Biochemist: This site on an archaeal peptidyl-tRNA hydrolase mixes charged and polar groups, mostly on helices, with aromatic and aliphatic side chains. A nanobody has to cover the greasy parts while compensating polar groups for the water they lose. Which side chains manage both?

The target is: MTMVMVTRRDLKLSVGKLAAQCGHAVMECALRAKKEIPRSLEKYRREGARKIVLTVKNLKDLELLYDQVQGYGMICHLVRDAGHTEIPSGTVTVLGIGPASRKEIDKFTSELQLH

The starting nanobody is: QVQLQESGGGLVQPGSSLRLSCAASGFDFDLDPMHWVRQAPGKGPEWVSIISAFSSRTNYATSVKGRFSISRDNPSKTLYLQMNSLRPEDSAVYYCARAHYYIKDEGDIIVVIDYRGQGTQVTVSS

Predicted structure:
């Protein structure tokens, strides 16, 4: 079981901002998984709650990935920044995916670069 | 509260075109796939078309493919259906709808289609 956070290379966020945005993605994916797939979430946690941070080039690539993952029916969440320090309010920053099996997640993310 | 407001229907002759609109509010329209569904008198609902949240994927029922075109404008929270070469069998009340797909723990796929508007009447007759 794995969870993936996909970031945008073009935003060049500070480490702290990026960590917070990934934290939002993890929280919302886990809350949705608790509601919709609680047994899979339990397995994910028992296995050590593995998390991987990947990148895409820009917003367009992130939106295309979101459409694919959501159309498959996998748990995902698109994080929008509140926007008071580094970037405009409402900016899409991170796509959270999962928790799901590694086989299922790899269908969408196997070609993506590590952050 | 979720609101969907359909418009653009009317009475037209066969072969005519119409453009339907759906104004959305009360939910995050940008993040949901959207659908058109129609219902003729005395029949159950018939799925017409889908567009993904960011418009990268569209699909159509066989009966309308090549004649109808779905589109969306996320900034204005508006969904469209361009209907060309209309036929009498296209006569129905047309509804826009949002849907969620998710996989349950047992691997089953659940599709929930939720439509709440009044619909817009399309009548095609000679």
């Amino acid at each position: 079981m794995t969870m993936v956070m996909v970031t945008r290379r073009d935003l060049k966020l500070s480490v702290g901002k990026l960590a917070a945005q990934c934290g939002h993605a993890v929280m919302e994916c886990a809350l949705r998984a608790k509601k919709e797939i609680p047994r899979s979430l339990e397995k994910y946690r028992r296995e050590g709650a593995r998390k991987i941070v990947l990148t895409v080039k820009n917003l367009k690539d992130l939106e295309l990935l979101y459409d694919q993952v959501q159309g498959y029916g996998m748990i995902c969440h698109l994080v929008r920044d509140a926007g008071h320090t580094e970037i405009p309010s409402g900016t899409v920053t991170v796509l959270g995916i999962g928790p799901a099996s590694r086989k299922e997640i790899d269908k969408f993310t196997s070609e993506l670069q590590l952050h | 509260q979720v609101q969907l407001q359909e418009s653009g229907g009317g009475l037209v002759q066969p072969g005519s075109s119409l453009r339907l609109s759906c104004a959305a509010s009360g939910f995050d329209f940008d993040l949901d796939p959207m659908h058109w569904v129609r219902q003729a008198p005395g029949k159950g609902p018939e799925w017409v078309s889908i567009i993904s949240a960011f418009s990268s994927r569209t699909n159509y029922a066989t009966s309308v493919k090549g004649r109808f075109s779905i589109s969306r404008d996320n900034p204005s929270k508006t969904l469209y259906l361009q209907m060309n070469s209309l036929r009498p069998e296209d006569s129905a009340v047309y509804y826009c709808a949002r849907a969620h797909y998710y996989i349950k723990d047992e691997g089953d796929i659940i599709v929930v289609i939720d439509y709440r508007g009044q619909g817009t009447q399309v009548t095609v007759s000679s």

Structural biologist: The structures and every gain or loss in binding here are computed, not measured. Numbering is sequential along each chain, with no antibody scheme. Each step is compared with the baseline, the best design so far.

Biochemist: Binder R57, in CDR2, only grazes target D67 and Q68. Would switching to R57L improve binding?

Structural biologist: Yes, a predicted improvement, and it becomes the baseline. Leucine rests against target D67, and binder Y102 gains contact with target R32 and I75. Perhaps this edge accommodates leucine more easily than arginine's broad guanidinium group.

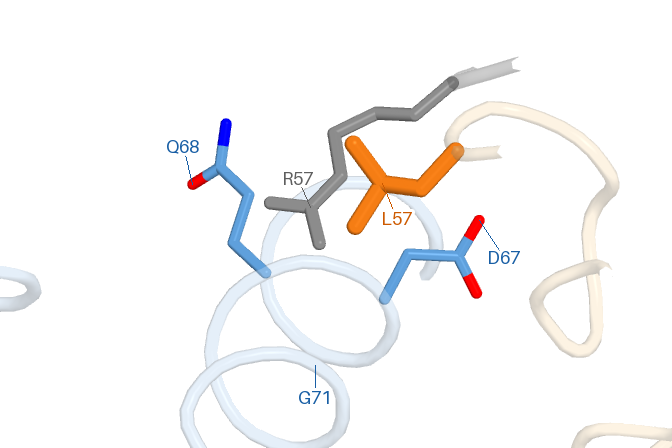
R57L beside target D67, Q68 and G71, with the old side chain gray, the new one orange and target residues blue. Only one of the repeated predictions is pictured each time, with dashes for its possible hydrogen bonds; a bond that most other predictions lack is treated as absent in the text.

Biochemist: Binder F54, in CDR2, lies against target E63, Y66, D67 and L78, and its backbone hydrogen-bonds to D67. Would F54P hurt?

Structural biologist: Yes, it's predicted to hurt badly, and no reliable pose emerges. Proline removes both the aromatic ring and the backbone NH, and constrains the loop; any of these could be responsible.

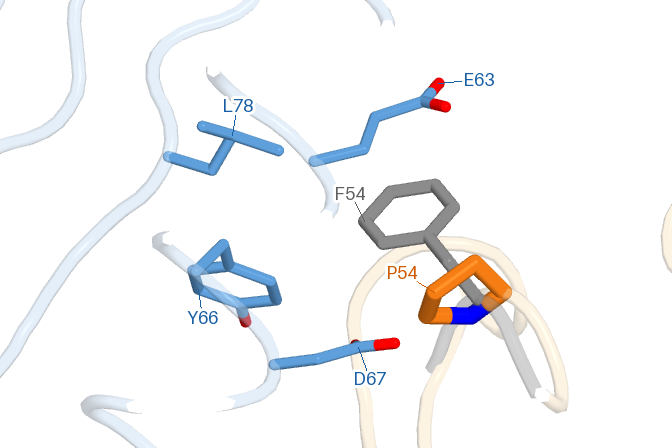
F54P laid onto the earlier pose, with target E63, Y66, D67 and L78.

Biochemist: In CDR1, binder L31 touches target L78 and makes backbone hydrogen bonds to Y66 and Q70. In CDR3, binder Y101 lies along target G71, Y72 and G73, bonding to the G71 backbone. Is binding better after L31F/Y101I, or not?

Structural biologist: Better, the predictions say, and both mutations carry forward. F31 keeps the backbone bonds and spreads across target Y66, L78, R80 and V92, while I101 just brushes target Q70 and G73. Binder Y102 loses its added contacts. The phenyl ring plausibly covers a largely nonpolar patch more fully, but this step alone cannot assign credit.

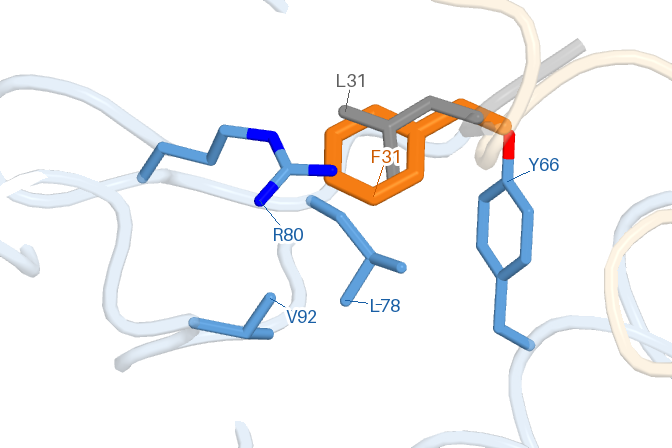
L31F with target Y66, L78, R80 and V92.

Biochemist: Binder F54 has the target's acidic E63 and D67 beside it, as well as Y66 and L78. Should F54K be avoided?

Structural biologist: Yes, predicted binding drops sharply, and the binder cannot be placed with confidence. A positive charge near those acids apparently cannot substitute for the ring's broad nonpolar face.

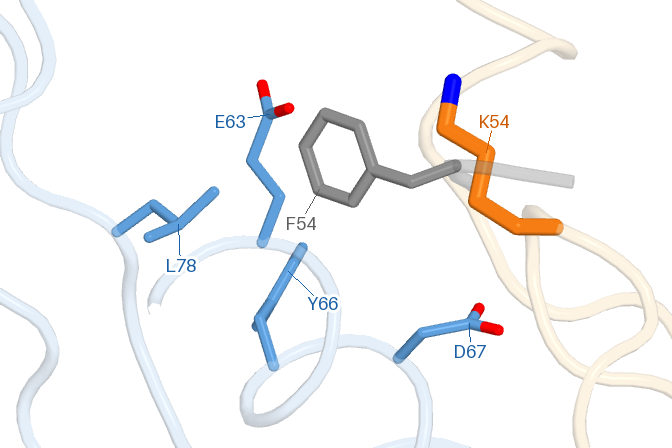
F54K with target E63, Y66, D67 and L78.

Biochemist: Binder K104, in CDR3, scarcely reaches target I37. Would the K104N variant improve on the baseline?

Structural biologist: Yes, it's a computed improvement and the new baseline. N104 only skims target E36 and I37, although binder H100 now meets target R32. The effect may be indirect, since asparagine's own contacts don't explain it.

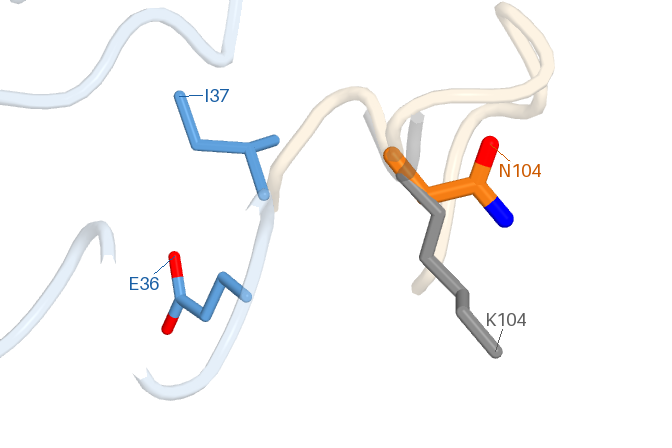
K104N with target E36 and I37.

Biochemist: Binder D105, in CDR3, touches target I37 and R39, and hydrogen-bonds to the R39 and S40 backbone and the S40 side chain. Binder F54 sits against target Y66 and L78. Would F54Y/D105I weaken binding?

Structural biologist: Yes, a large loss is predicted. Y54 keeps phenylalanine's contacts. I105 touches target R39 and K43, but its only hydrogen bond runs from its backbone to S40. The salt bridge from binder D30 to target R80 also goes. Losing aspartate's bonds is a plausible cause, though the added hydroxyl could contribute.

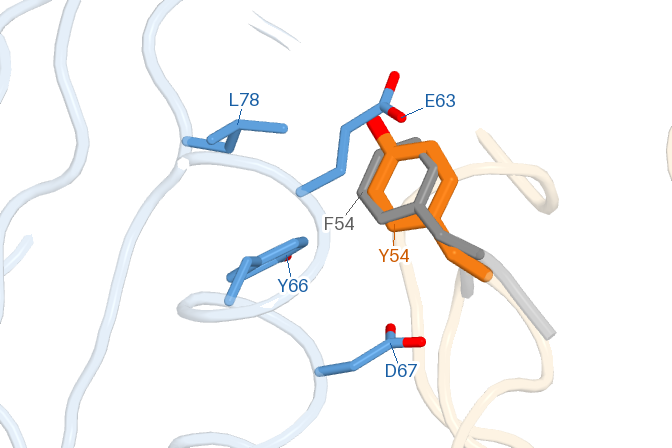
F54Y with target E63, Y66, D67 and L78.

Biochemist: In the current baseline, binder L57 makes only glancing contact with target D67 and Q68. Is binding better after L57K?

Structural biologist: Not better; it's predicted to be about the same, so leucine stays. Lysine leans on target Q68. That tolerance suggests positive charge alone wasn't arginine's drawback.

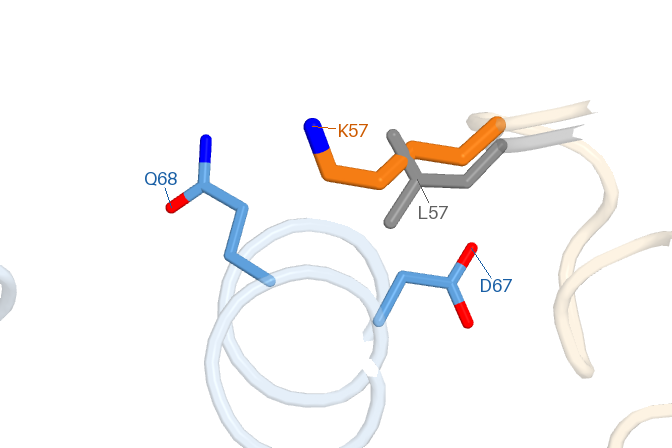
L57K with target D67 and Q68.

Biochemist: Binder F31 covers target Y66, L78, R80 and V92. Should we avoid F31Y?

Structural biologist: Yes, modelled binding drops. Tyrosine keeps the backbone bonds but stops packing against target Y66, and the D30 salt bridge to target R80 disappears. Binder H100 also leaves target R32 and E36. Accommodating the hydroxyl may displace the ring.

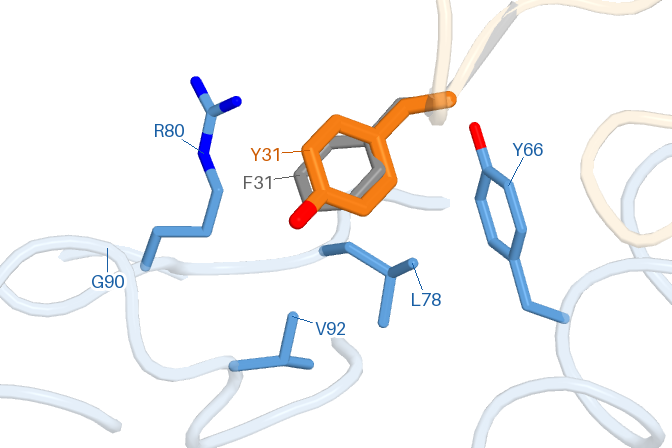
F31Y with target Y66, L78, R80, G90 and V92.

Biochemist: Binder A53, in CDR2, nestles against target Y66 with a backbone bond to D67. Binder E106, in CDR3, forms a salt bridge with target R39. Would adopting A53I/E106K help?

Structural biologist: No, it's a major predicted setback. I53 keeps the backbone bond but contacts target E63 instead of Y66, K106 finds no stable partner, and binder F31 loses target Y66. Crowding at 53 and charge repulsion at 106 are both plausible, and this pair doesn't separate them.

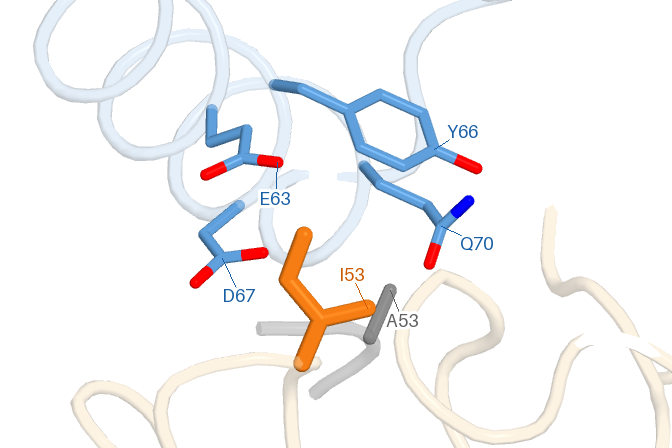
A53I with target E63, Y66, D67 and Q70.

Biochemist: Binder I101 hardly touches target Q70 and G73. Would I101V hurt?

Structural biologist: No real effect is expected, and the baseline stands. Valine makes the same faint contacts, so isoleucine's extra carbon probably contributes little.

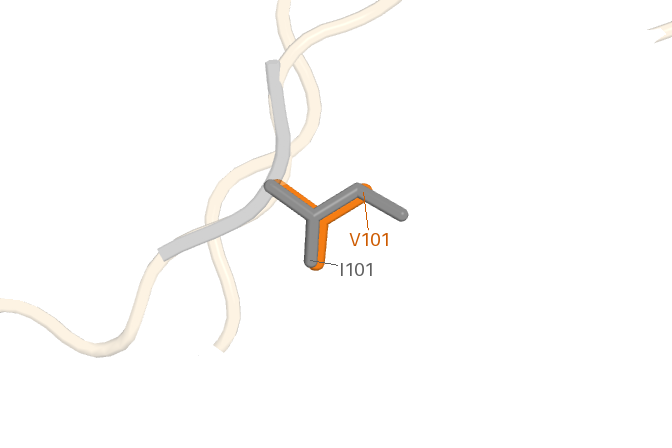
I101V, with no target residue near enough to be drawn.

Biochemist: And if that loosely placed isoleucine returns to tyrosine, is binding better after I101Y?

Structural biologist: Not better; essentially unchanged in the predictions, so I101 remains. Tyrosine regains its bond to the target G71 backbone and touches G71 and G73, while binder H100 and I103 lose some packing. This reversal suggests that L31F supplied the gain in L31F/Y101I.

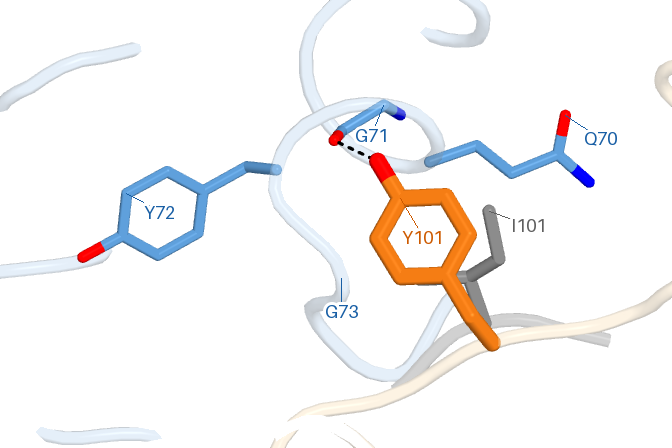
I101Y with target Q70, G71, Y72 and G73.

Biochemist: Binder F54 spans target E63, Y66, D67 and L78. Is F54L one to avoid?

Structural biologist: Yes, computed binding falls steeply. Leucine contacts target E63, L64 and D67 but misses Y66 and L78. Binder F31 also loses target Y66, and binder D30 its salt bridge. Hydrophobicity alone seems insufficient without the ring's reach and flat shape.

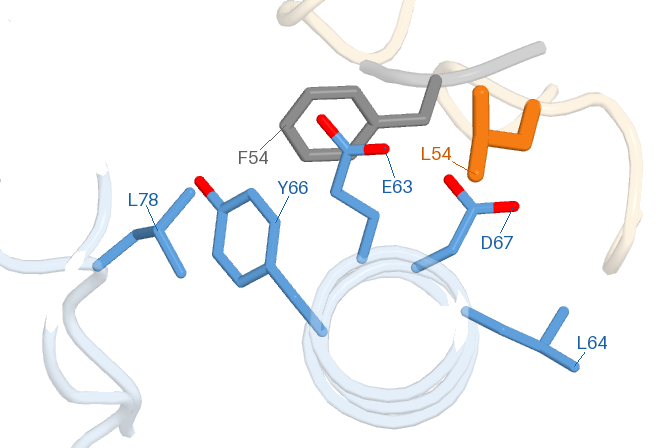
F54L with target E63, L64, Y66, D67 and L78.

Biochemist: Binder S56, in CDR2, hydrogen-bonds to target D67 through both backbone and side chain. Would S56G be an upgrade?

Structural biologist: No, a predicted setback. Glycine holds no lasting contact. Binder S55 takes over bonding to target D67, but CDR1 loses its F31 contacts with target Y66 and its D30 salt bridge. Serine probably both satisfies the carboxylate and steadies the loop.

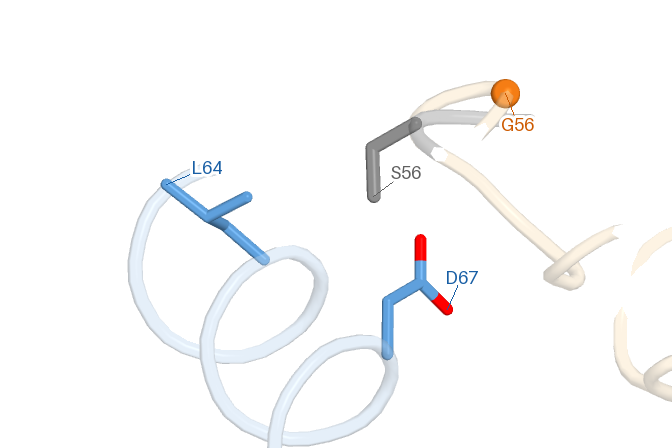
S56G with target L64 and D67.

Biochemist: Binder A53 has its methyl against target Y66 and its backbone bonded to D67. Would A53Q hurt?

Structural biologist: Yes, severely, by prediction. Glutamine hydrogen-bonds to target E63, but the pose shifts, separating binder F31 from target Y66 and binder D30 from target R80. There seems to be too little room for a longer side chain.

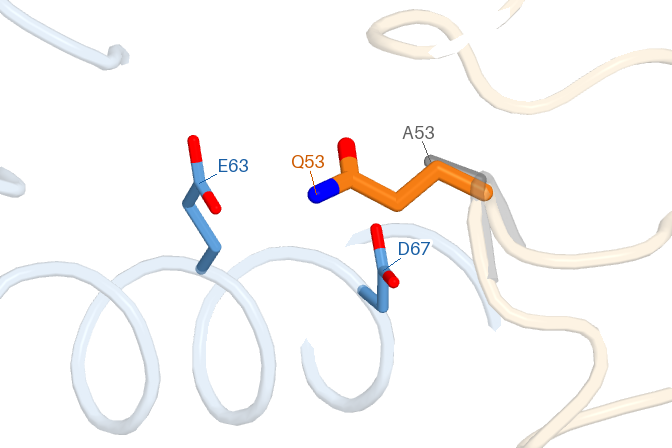
A53Q with target E63 and D67, the old binder laid onto the new pose.

Biochemist: Binder F31 lies across target Y66, L78, R80 and V92, with backbone bonds to Y66 and Q70. Is binding better after F31W, or not?

Structural biologist: It's predicted to be far worse. Tryptophan loses the packing against target Y66 and the bond to Q70. Binder F54 comes off target L78, and binder D30 loses its salt bridge. The larger ring may wedge its neighbours away.

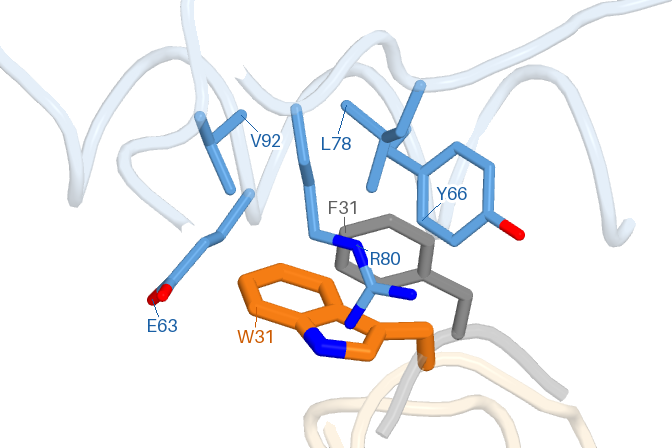
F31W with target E63, Y66, L78, R80 and V92.

Biochemist: Binder A53 touches target Y66, while binder N104 only skims target E36 and I37. Should A53G/N104R be avoided?

Structural biologist: Yes, expected binding drops a long way. G53 makes backbone bonds to target D67 and Q70 but leaves Y66. R104 stays peripheral, and binder H100 loses target R32 and E36. The missing methyl, a looser CDR2 or a disturbed CDR3 could each matter.

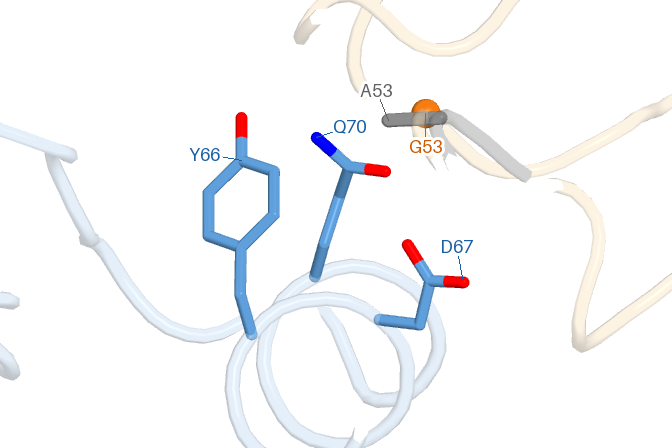
A53G with target Y66, D67 and Q70.

Biochemist: Binder S55 grazes target D67, and binder D105 hydrogen-bonds to target R39 and S40. Would trading the baseline for S55K/D105F improve things?

Structural biologist: No, it's a modelled setback. The K55 backbone bonds to target D67. F105 touches target M1, R39, S40 and K43, with a backbone bond to S40, but the carboxylate's bonds are gone and CDR1 loses contacts. Added packing may not repay those losses, though neither mutation can be blamed alone.

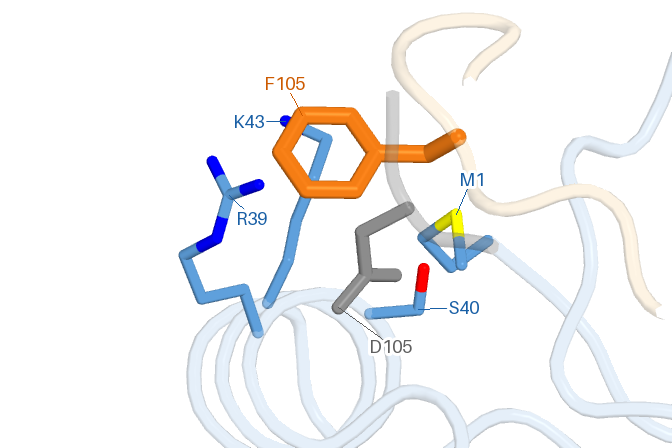
D105F with target M1, R39, S40 and K43, the old binder laid onto the new pose.

Biochemist: With binder S55 so lightly in touch with target D67, would S55R alone hurt?

Structural biologist: Yes, it's predicted to hurt. Arginine hardly engages target D67 either, so local contacts don't explain it. Farther away, binder D30 loses its salt bridge, and binder F31 loses packing with target Y66 and its bond to Q70. The long side chain may alter how the loops sit.

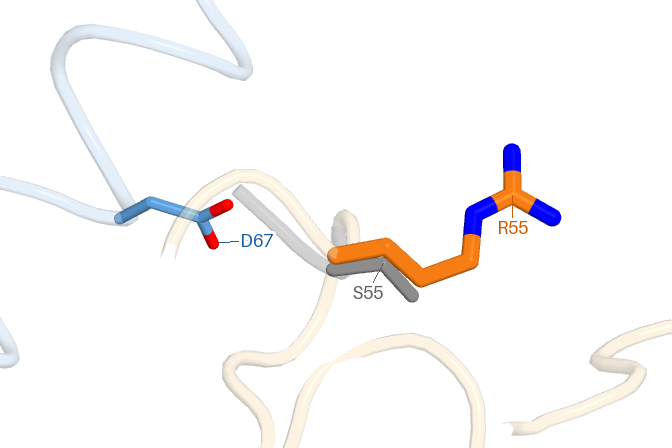
S55R with target D67.

Biochemist: Which design comes out best overall?

Structural biologist: The one carrying L31F/R57L/Y101I/K104N. It's predicted to bind far better than the start, with a confidently modelled interface.

Its sequence is: QVQLQESGGGLVQPGSSLRLSCAASGFDFDFDPMHWVRQAPGKGPEWVSIISAFSSLTNYATSVKGRFSISRDNPSKTLYLQMNSLRPEDSAVYYCARAHIYINDEGDIIVVIDYRGQGTQVTVSS

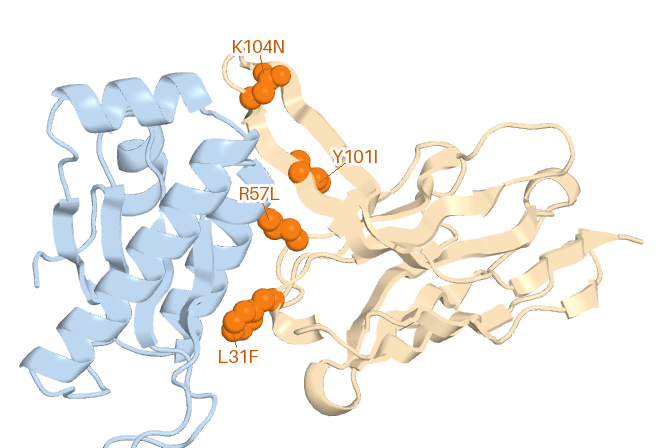
The final complex, with the target pale blue, the binder pale orange and side chains that differ from the start as orange spheres.

Biochemist: So what does this target want from a binder?

Structural biologist: The predictions favor phenylalanines at binder positions 31 and 54, both meeting target Y66 and L78, with a small alanine at 53. Target D67 takes hydrogen bonds from binder S52, S56 and the CDR2 backbone. Acidic side chains pair with the target's arginines: binder D28 and D30 with target R80, and binder E106 with target R39.

In CDR3, binder H100 meets target R32 and E36, binder I103 pairs backbones with target G73, and binder D105 bonds to target R39 and S40. Keeping D105 and E106 looks prudent, although both change only alongside other mutations. At the binder's margins, 101 accepts isoleucine, valine or tyrosine, 57 accepts leucine or lysine, and 104 favors asparagine over lysine.

The predictions argue against enlarging the ring at binder position 31, removing it at 54, adding bulk at 53, placing arginine at 55 or putting glycine at 56. A new local contact is a poor trade when it pulls CDR1 away from target Y66 and R80.